Scientist: The target is a bacterial transcriptional regulator of the HxlR family.

Target sequence: MKKEDSTNSINKEFLHRVCKLNEGLDLISGRWKGIILIYISENINRFSLLKLALSDKITDQTLGRQLKELEKTNLIEKTFIPGFPARVDYNLTAAGAALLPILVTLDQWAEDHYPEKNDEKS

Starting minibinder sequence: SDELPPALMKIVSEAFEEVLGEDPDDDTWEETAAIAARAGNKKEIIREFRKLFKDKPPEVMRRIEEKVLAL

Predicted structure:
Amino acid sequence: MKKEDSTNSINKEFLHRVCKLNEGLDLISGRWKGIILIYISENINRFSLLKLALSDKITDQTLGRQLKELEKTNLIEKTFIPGFPARVDYNLTAAGAALLPILVTLDQWAEDHYPEKNDEKS
Amino acid sequence: SDELPPALMKIVSEAFEEVLGEDPDDDTWEETAAIAARAGNKKEIIREFRKLFKDKPPEVMRRIEEKVLAL
């Protein structure tokens, strides 16, 4: 019989710490979630506006899925805008707003250390 | 103030989440609210939604119908 209770307790405490970092990274994983959050913070915050900003890079199905996932993790919320036509606006939640400076810093860090290797600039 | 447009938009949002894992696009939101404004009863609402969602998997419309009838 392995001596796993003691080892598992230590590993569980370590893995719990690492799991929070990984949970945070998963919340914004992939090529779309981070930039969608940034766009929403810049008032590009309706499905059609996001689709235009992301252009041909994203399908309607993928954008709809990204938005639903961000809502399910409580990073964005929907606001019903009455009128004709009625609309839905996406807004950052408190959690999404708190995450935004981290994303902006990450974007700046990447620009600083991995600048585009564009022949026009270099 | 009528609560029907937000209620139908919530129903559509829930059905899309449950079946597709997606949010609807802007055209879907707009037409859902328009159906809420013009329909006189649940039967008309369901008929209009069947037209709107004819190209979606049938389970989307089944979930919507259930939720509309439960209002």

Colleague: Every structure and binding outcome here is a computed prediction rather than a measurement.

Scientist: Take G21D/D23L, in a binder loop. G21 grazes the target's G64, R65 and K68. D23 forms salt bridges with target K68 and K78, and hydrogen bonds with Y90 and the G64 backbone. Is this pair expected to increase affinity?

Colleague: No; a large decrease is expected, with no reliable bound pose. Leucine cannot replace those salt bridges, and aspartate may strain the loop at 21, so either could be responsible. The start remains the running best.

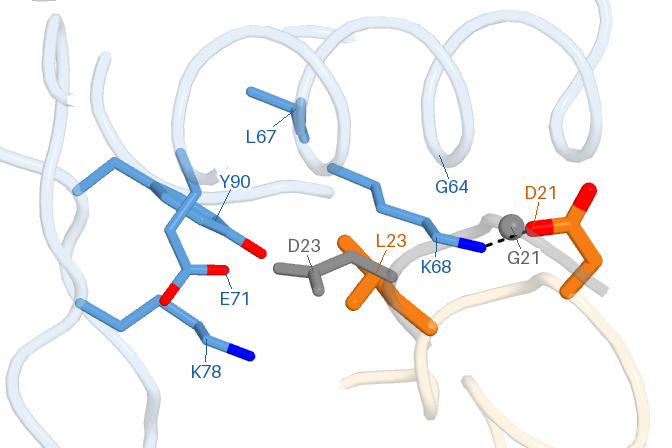
G21D/D23L near target G64, K68, K78 and Y90, with old side chains gray, new ones orange and target residues blue. Throughout, dashed lines are the polar contacts of just the one model drawn; the text follows the consensus of the predictions, so the two can differ.

Scientist: In the binder's second helix, W29 rests against target V88, and A33 brushes target A86. What does W29L/A33K do to the strength of the complex?

Colleague: It is predicted to weaken it greatly, leaving the binder's placement uncertain. Losing a broad aromatic ring or introducing a long, charged side chain could each spoil the fit.

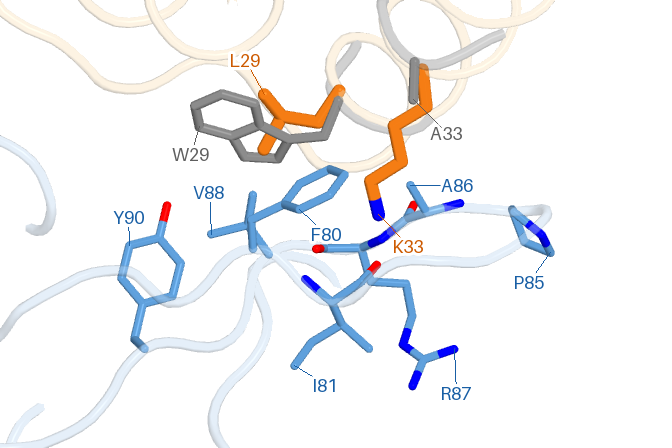
W29L/A33K overlaid on the earlier pose, near target F80, A86 and V88.

Scientist: A33G alone removes the methyl group beside target A86. Does it make the association less stable?

Colleague: No, the modelled association becomes much more stable, and this is now the running best. G33 still only brushes A86, but in the binder's first helix P6 gains packing against target P82, and S13 against target F80. Glycine usually destabilizes helices, but here the extra room may let the binder settle closer.

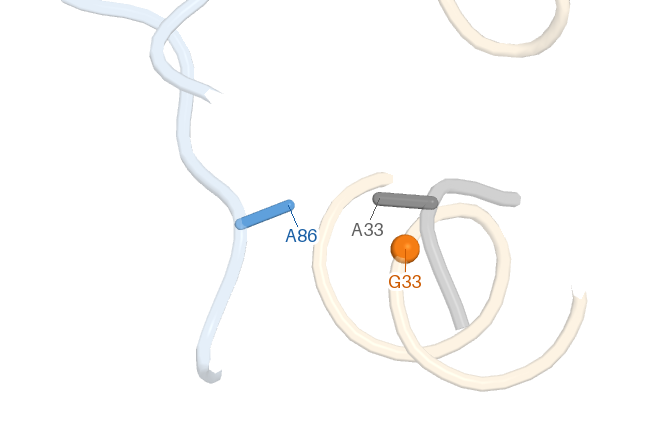
A33G beside target A86.

Scientist: Keeping G33, consider M9Q. M9, in the first helix, lies against target F80 and A86. Does this design bind less well than the running best?

Colleague: Yes, far less well, by prediction. Q9 keeps F80 but loses A86, and the packing just gained by binder P6 and S13 disappears, although binder E17 adds a salt bridge to target K72. A polar amide probably suits this hydrophobic patch poorly.

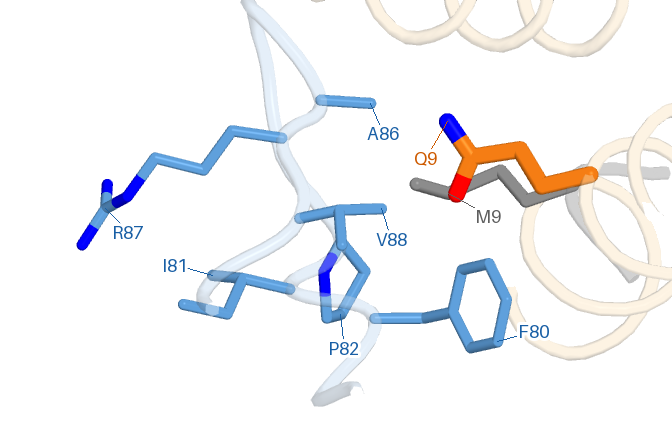
M9Q among target F80, P82, A86 and V88.

Scientist: The binder's loop residue E22 hydrogen-bonds to target Q61 and lies along Q61, G64 and R65. Briefly: E22N and binding?

Colleague: It sharply impairs predicted binding. N22 retains G64 and R65 but loses Q61, and new packing of binder P5 with target P82 and binder E17 with target K72 doesn't compensate. Asparagine may be too short, and it gives up a negative charge near R65.

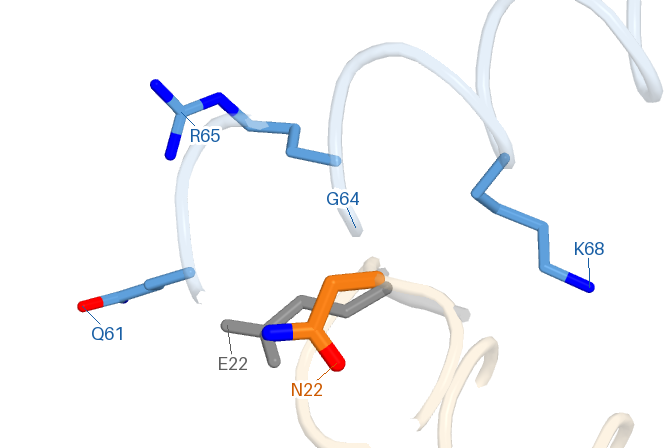
E22N with target Q61, G64, R65 and K68.

Scientist: A34, in the second helix, has no consistent contact with the target. Assess whether A34Y damages binding.

Colleague: It does; predicted binding suffers badly, and no dependable pose emerges. The contacts don't explain this, though such a large ring might crowd the interface or disturb the binder's own fold.

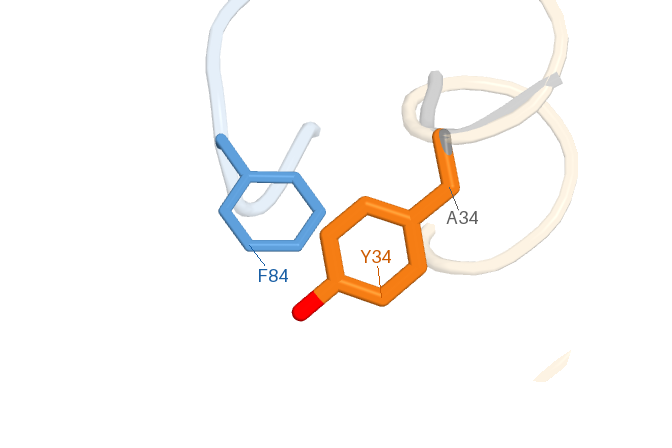
A34Y overlaid on the earlier pose, near target F84.

Scientist: D23G removes the loop side chain that engages target K68, K78 and Y90, and that also sits near the negative charge of target E71. Is it expected to increase affinity?

Colleague: No; a steep decrease is expected, without a convincing bound arrangement. The salt bridges and the Y90 hydrogen bond probably outweigh any repulsion from E71. Glycine may also loosen the loop.

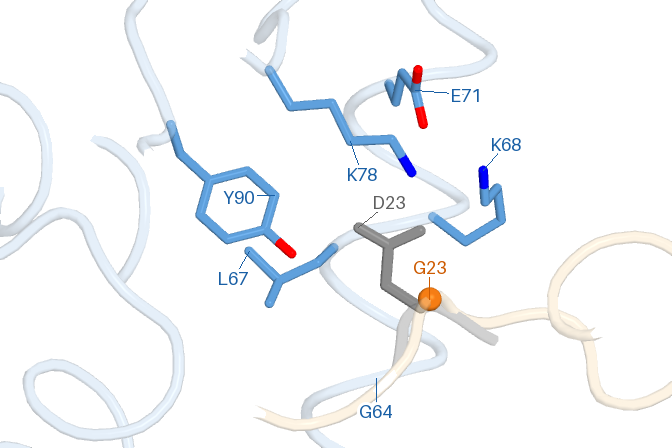
D23G overlaid on the earlier pose, near target K68, E71, K78 and Y90.

Scientist: D23L/P24M replaces that same aspartate and the next loop residue, which lightly touches target F47 and Y90. What does it do to the strength of the complex?

Colleague: It weakens the modelled complex severely, and the pose is unresolved. Every replacement of D23 so far has fared poorly, consistent with a need for its carboxylate, but losing proline's rigidity could contribute here.

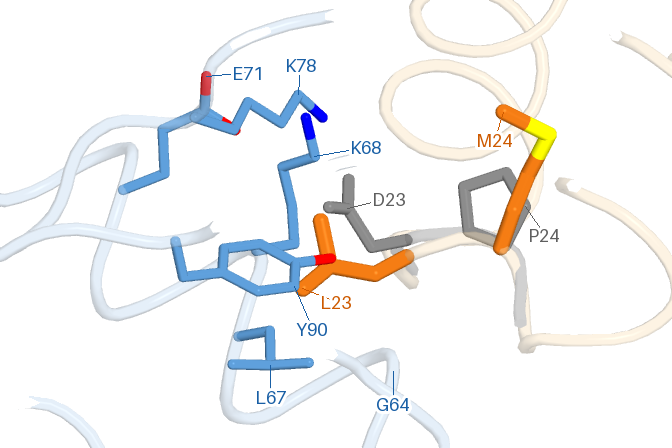
D23L/P24M overlaid on the earlier pose, near target G64, K68, K78 and Y90.

Scientist: K10, in the first helix, skims target F80, while binder E22 reaches target Q61, G64 and R65. Does K10V/E22D make the association less stable?

Colleague: Yes, much less stable in the prediction, with no trustworthy new contacts. Aspartate keeps the charge but shortens the reach, and valine is a poorer helix former than lysine. Their effects can't be separated.

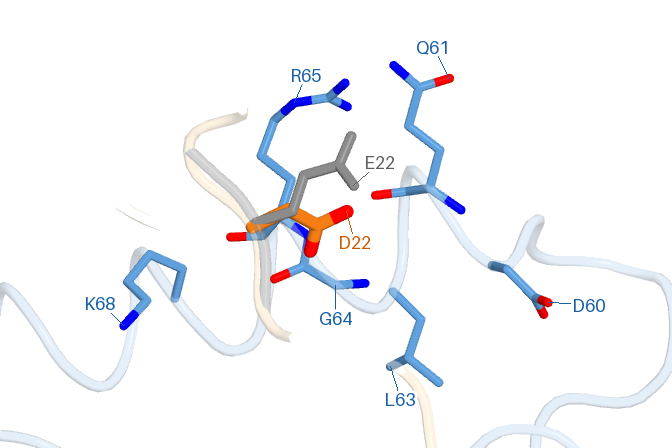
E22D overlaid on the earlier pose, near target Q61, G64 and R65.

Scientist: M9F puts an aromatic ring where methionine meets target F80 and A86. Does this design bind less well than the running best?

Colleague: Yes, it is predicted to bind less well. F9 keeps both contacts, and binder S13, E17 and D23 gain interactions with target K68, K72 and G64, respectively. But as with M9Q, binder P6 and S13 lose their packing against target P82 and F80. Flexible methionine may fit more snugly than a rigid ring.

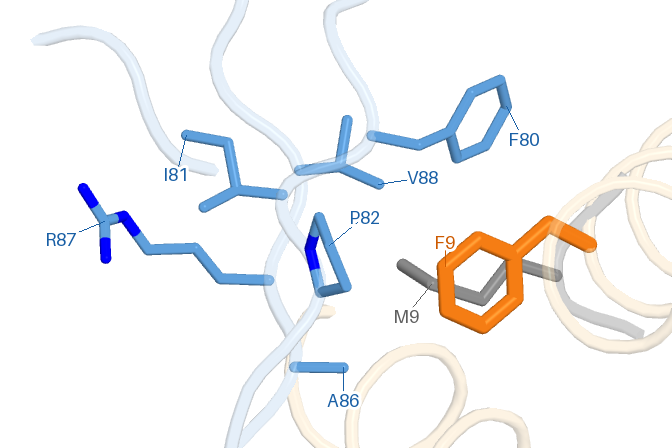
M9F among target F80, P82, A86 and R87.

Scientist: Binder S13 hydrogen-bonds to target K78 and touches F80, and E30, in the second helix, leans on target P85. Briefly: S13Q/E30K and binding?

Colleague: It heavily impairs computed binding, and the binder finds no clear position. Glutamine may be too long for serine's space, or the charge reversal may be unfavorable near a target surface with several basic residues.

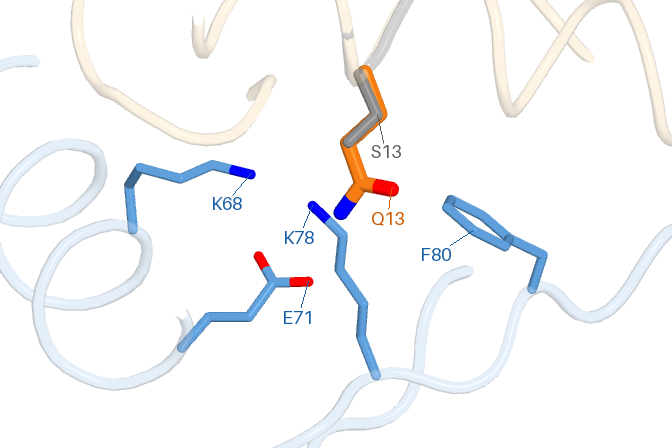
S13Q overlaid on the earlier pose, near target K68, K78 and F80.

Scientist: In the running best, W29 contacts both F80 and V88 of the target. Assess whether W29L alone damages binding.

Colleague: It does; predicted binding suffers greatly, with no reliable pose. So this substitution is harmful even without A33K. Leucine is hydrophobic too, but probably too small to cover the surface that tryptophan spans.

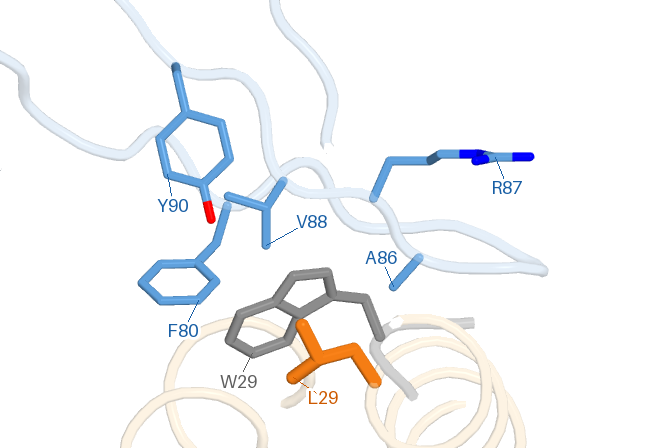
W29L with target F80, A86, V88 and Y90.

Scientist: S13F/G21N changes the serine beside target K78 and F80, and the loop glycine that grazes target G64, R65 and K68. Is it expected to increase affinity?

Colleague: No; a large decrease is expected, and the bound geometry is uncertain. Phenylalanine adds bulk and lacks serine's hydroxyl, while the loop may need glycine's flexibility. Neither position has been changed alone, so both explanations are tentative.

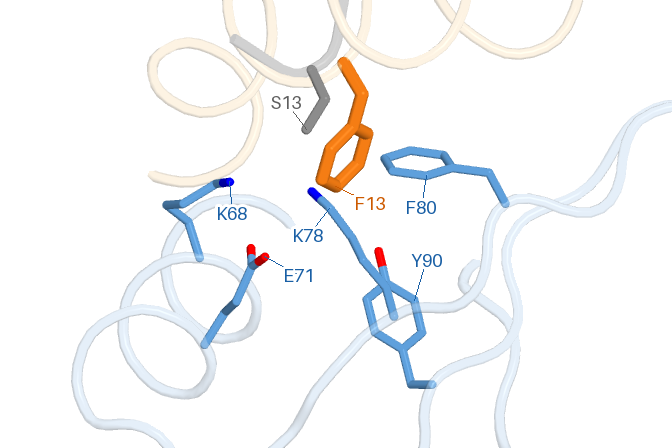
S13F overlaid on the earlier pose, near target K68, K78, F80 and Y90.

Scientist: In the first helix, P5 just reaches target P82, and E17 lies against target K68 and forms a salt bridge with it. What does P5M/E17D do to the strength of the complex?

Colleague: It strengthens the predicted complex, so both substitutions join G33 in the running best. M5 packs against target P82 and F84. D17 still touches K68, but its salt bridge moves to target K72. The gain could come from wider hydrophobic coverage, the new charge pairing, or both.

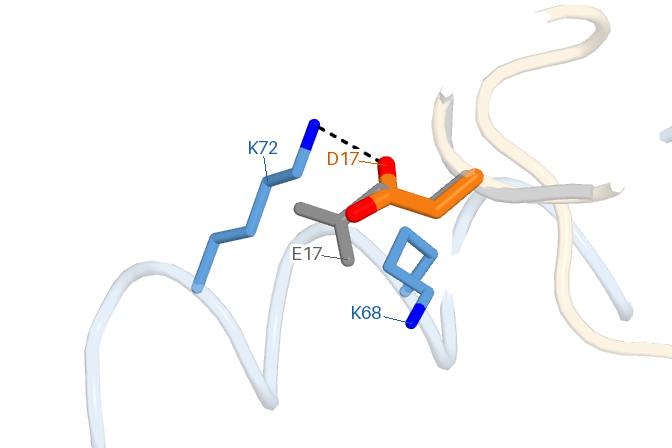
E17D with target K68 and K72.

Scientist: Next is E22Y/D26N. Binder E22 hydrogen-bonds to target Q61, while D26, in the second helix, packs against and hydrogen-bonds to target F47 and S48. Does this make the association less stable?

Colleague: Yes, the computed association is far less stable. Y22 keeps the packing along target Q61, G64 and R65 but loses the hydrogen bond. N26 keeps the bonds to the target backbone but loses the F47 packing and the additional S48 hydrogen bond. Each substitution also removes a negative charge, and either may be costly.

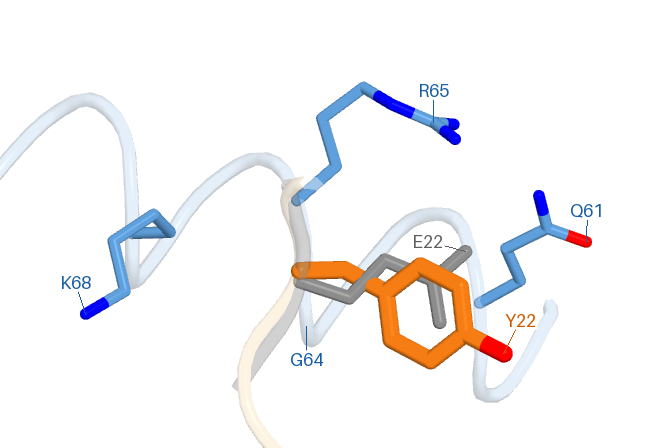
E22Y with target Q61, G64, R65 and K68.

Scientist: P6, in the first helix, now makes only glancing contact with target P82. Does the P6V design bind less well than the running best?

Colleague: No, it is predicted to bind better, and V6 is carried forward. It nestles against target F80 and P82, while binder D2 gains contact with P82 and binder M5 with target A86. Valine seems to fill out the hydrophobic face, and removing proline may let the start of the helix adjust.

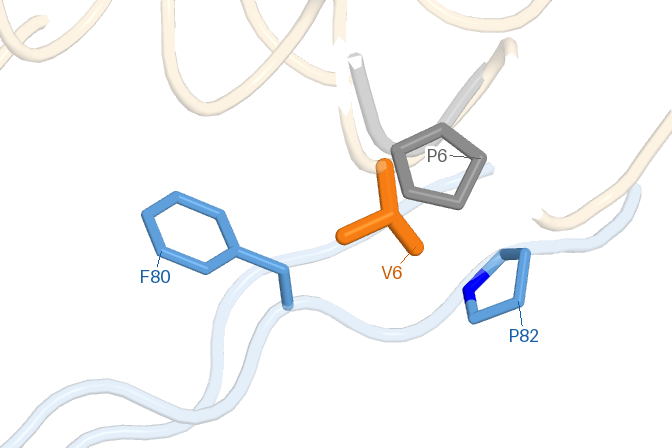
P6V beside target F80 and P82.

Scientist: Binder M9 now touches target F80, A86 and R87, and binder E30 still meets target P85. Briefly: M9F/E30V and binding?

Colleague: It impairs predicted binding, so the running best stands. V30 keeps P85, and F9 keeps F80 and A86 but loses R87. Binder M5 also loses target G83 and A86, and binder V6 loses F80. As with M9F alone, the ring may displace neighboring packing, though E30V could contribute.

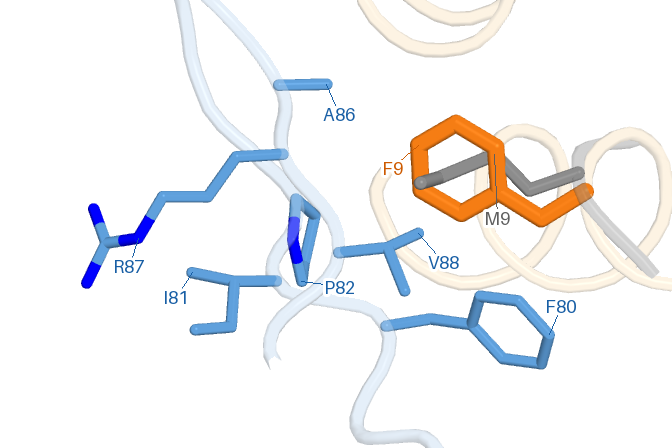
M9F with target F80, P82, A86 and R87.

Scientist: Which design is best overall?

Colleague: The one carrying P5M/P6V/E17D/A33G. It is predicted to bind far better than the start, and its interface is modelled with confidence.

Final sequence: SDELMVALMKIVSEAFDEVLGEDPDDDTWEETGAIAARAGNKKEIIREFRKLFKDKPPEVMRRIEEKVLAL

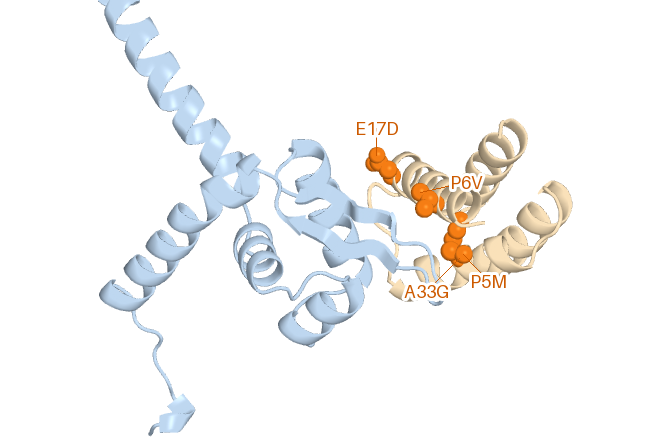
The whole final complex, with the target pale blue, the binder pale orange and side chains that differ from the start as orange spheres.

Scientist: What does this target want from a binder?

Colleague: The predictions favor a close hydrophobic fit around the target's stretch from F80 to V88. On the binder, that means flexible methionine at 9, a broad tryptophan at 29, valine at 6 and glycine at 33, which probably leaves room for target A86. Methionine at 5 extends this surface, though its benefit is seen only together with D17.

They also favor acidic binder residues alongside that patch: D23 for target K68, K78 and Y90, and the longer E22 along target Q61, G64 and R65. Binder D17 pairs with target K72, D26 with target F47 and S48, and the small, polar S13 with target K78, but the evidence for those three comes from paired substitutions.

The predictions argue against removing the acid at binder position 22 or 23, putting an amide or a phenyl ring at 9, shrinking 29 to leucine, or placing tyrosine at 34. Positions that hardly touch the target still deserve care, since single substitutions at both 33 and 34 greatly change predicted binding.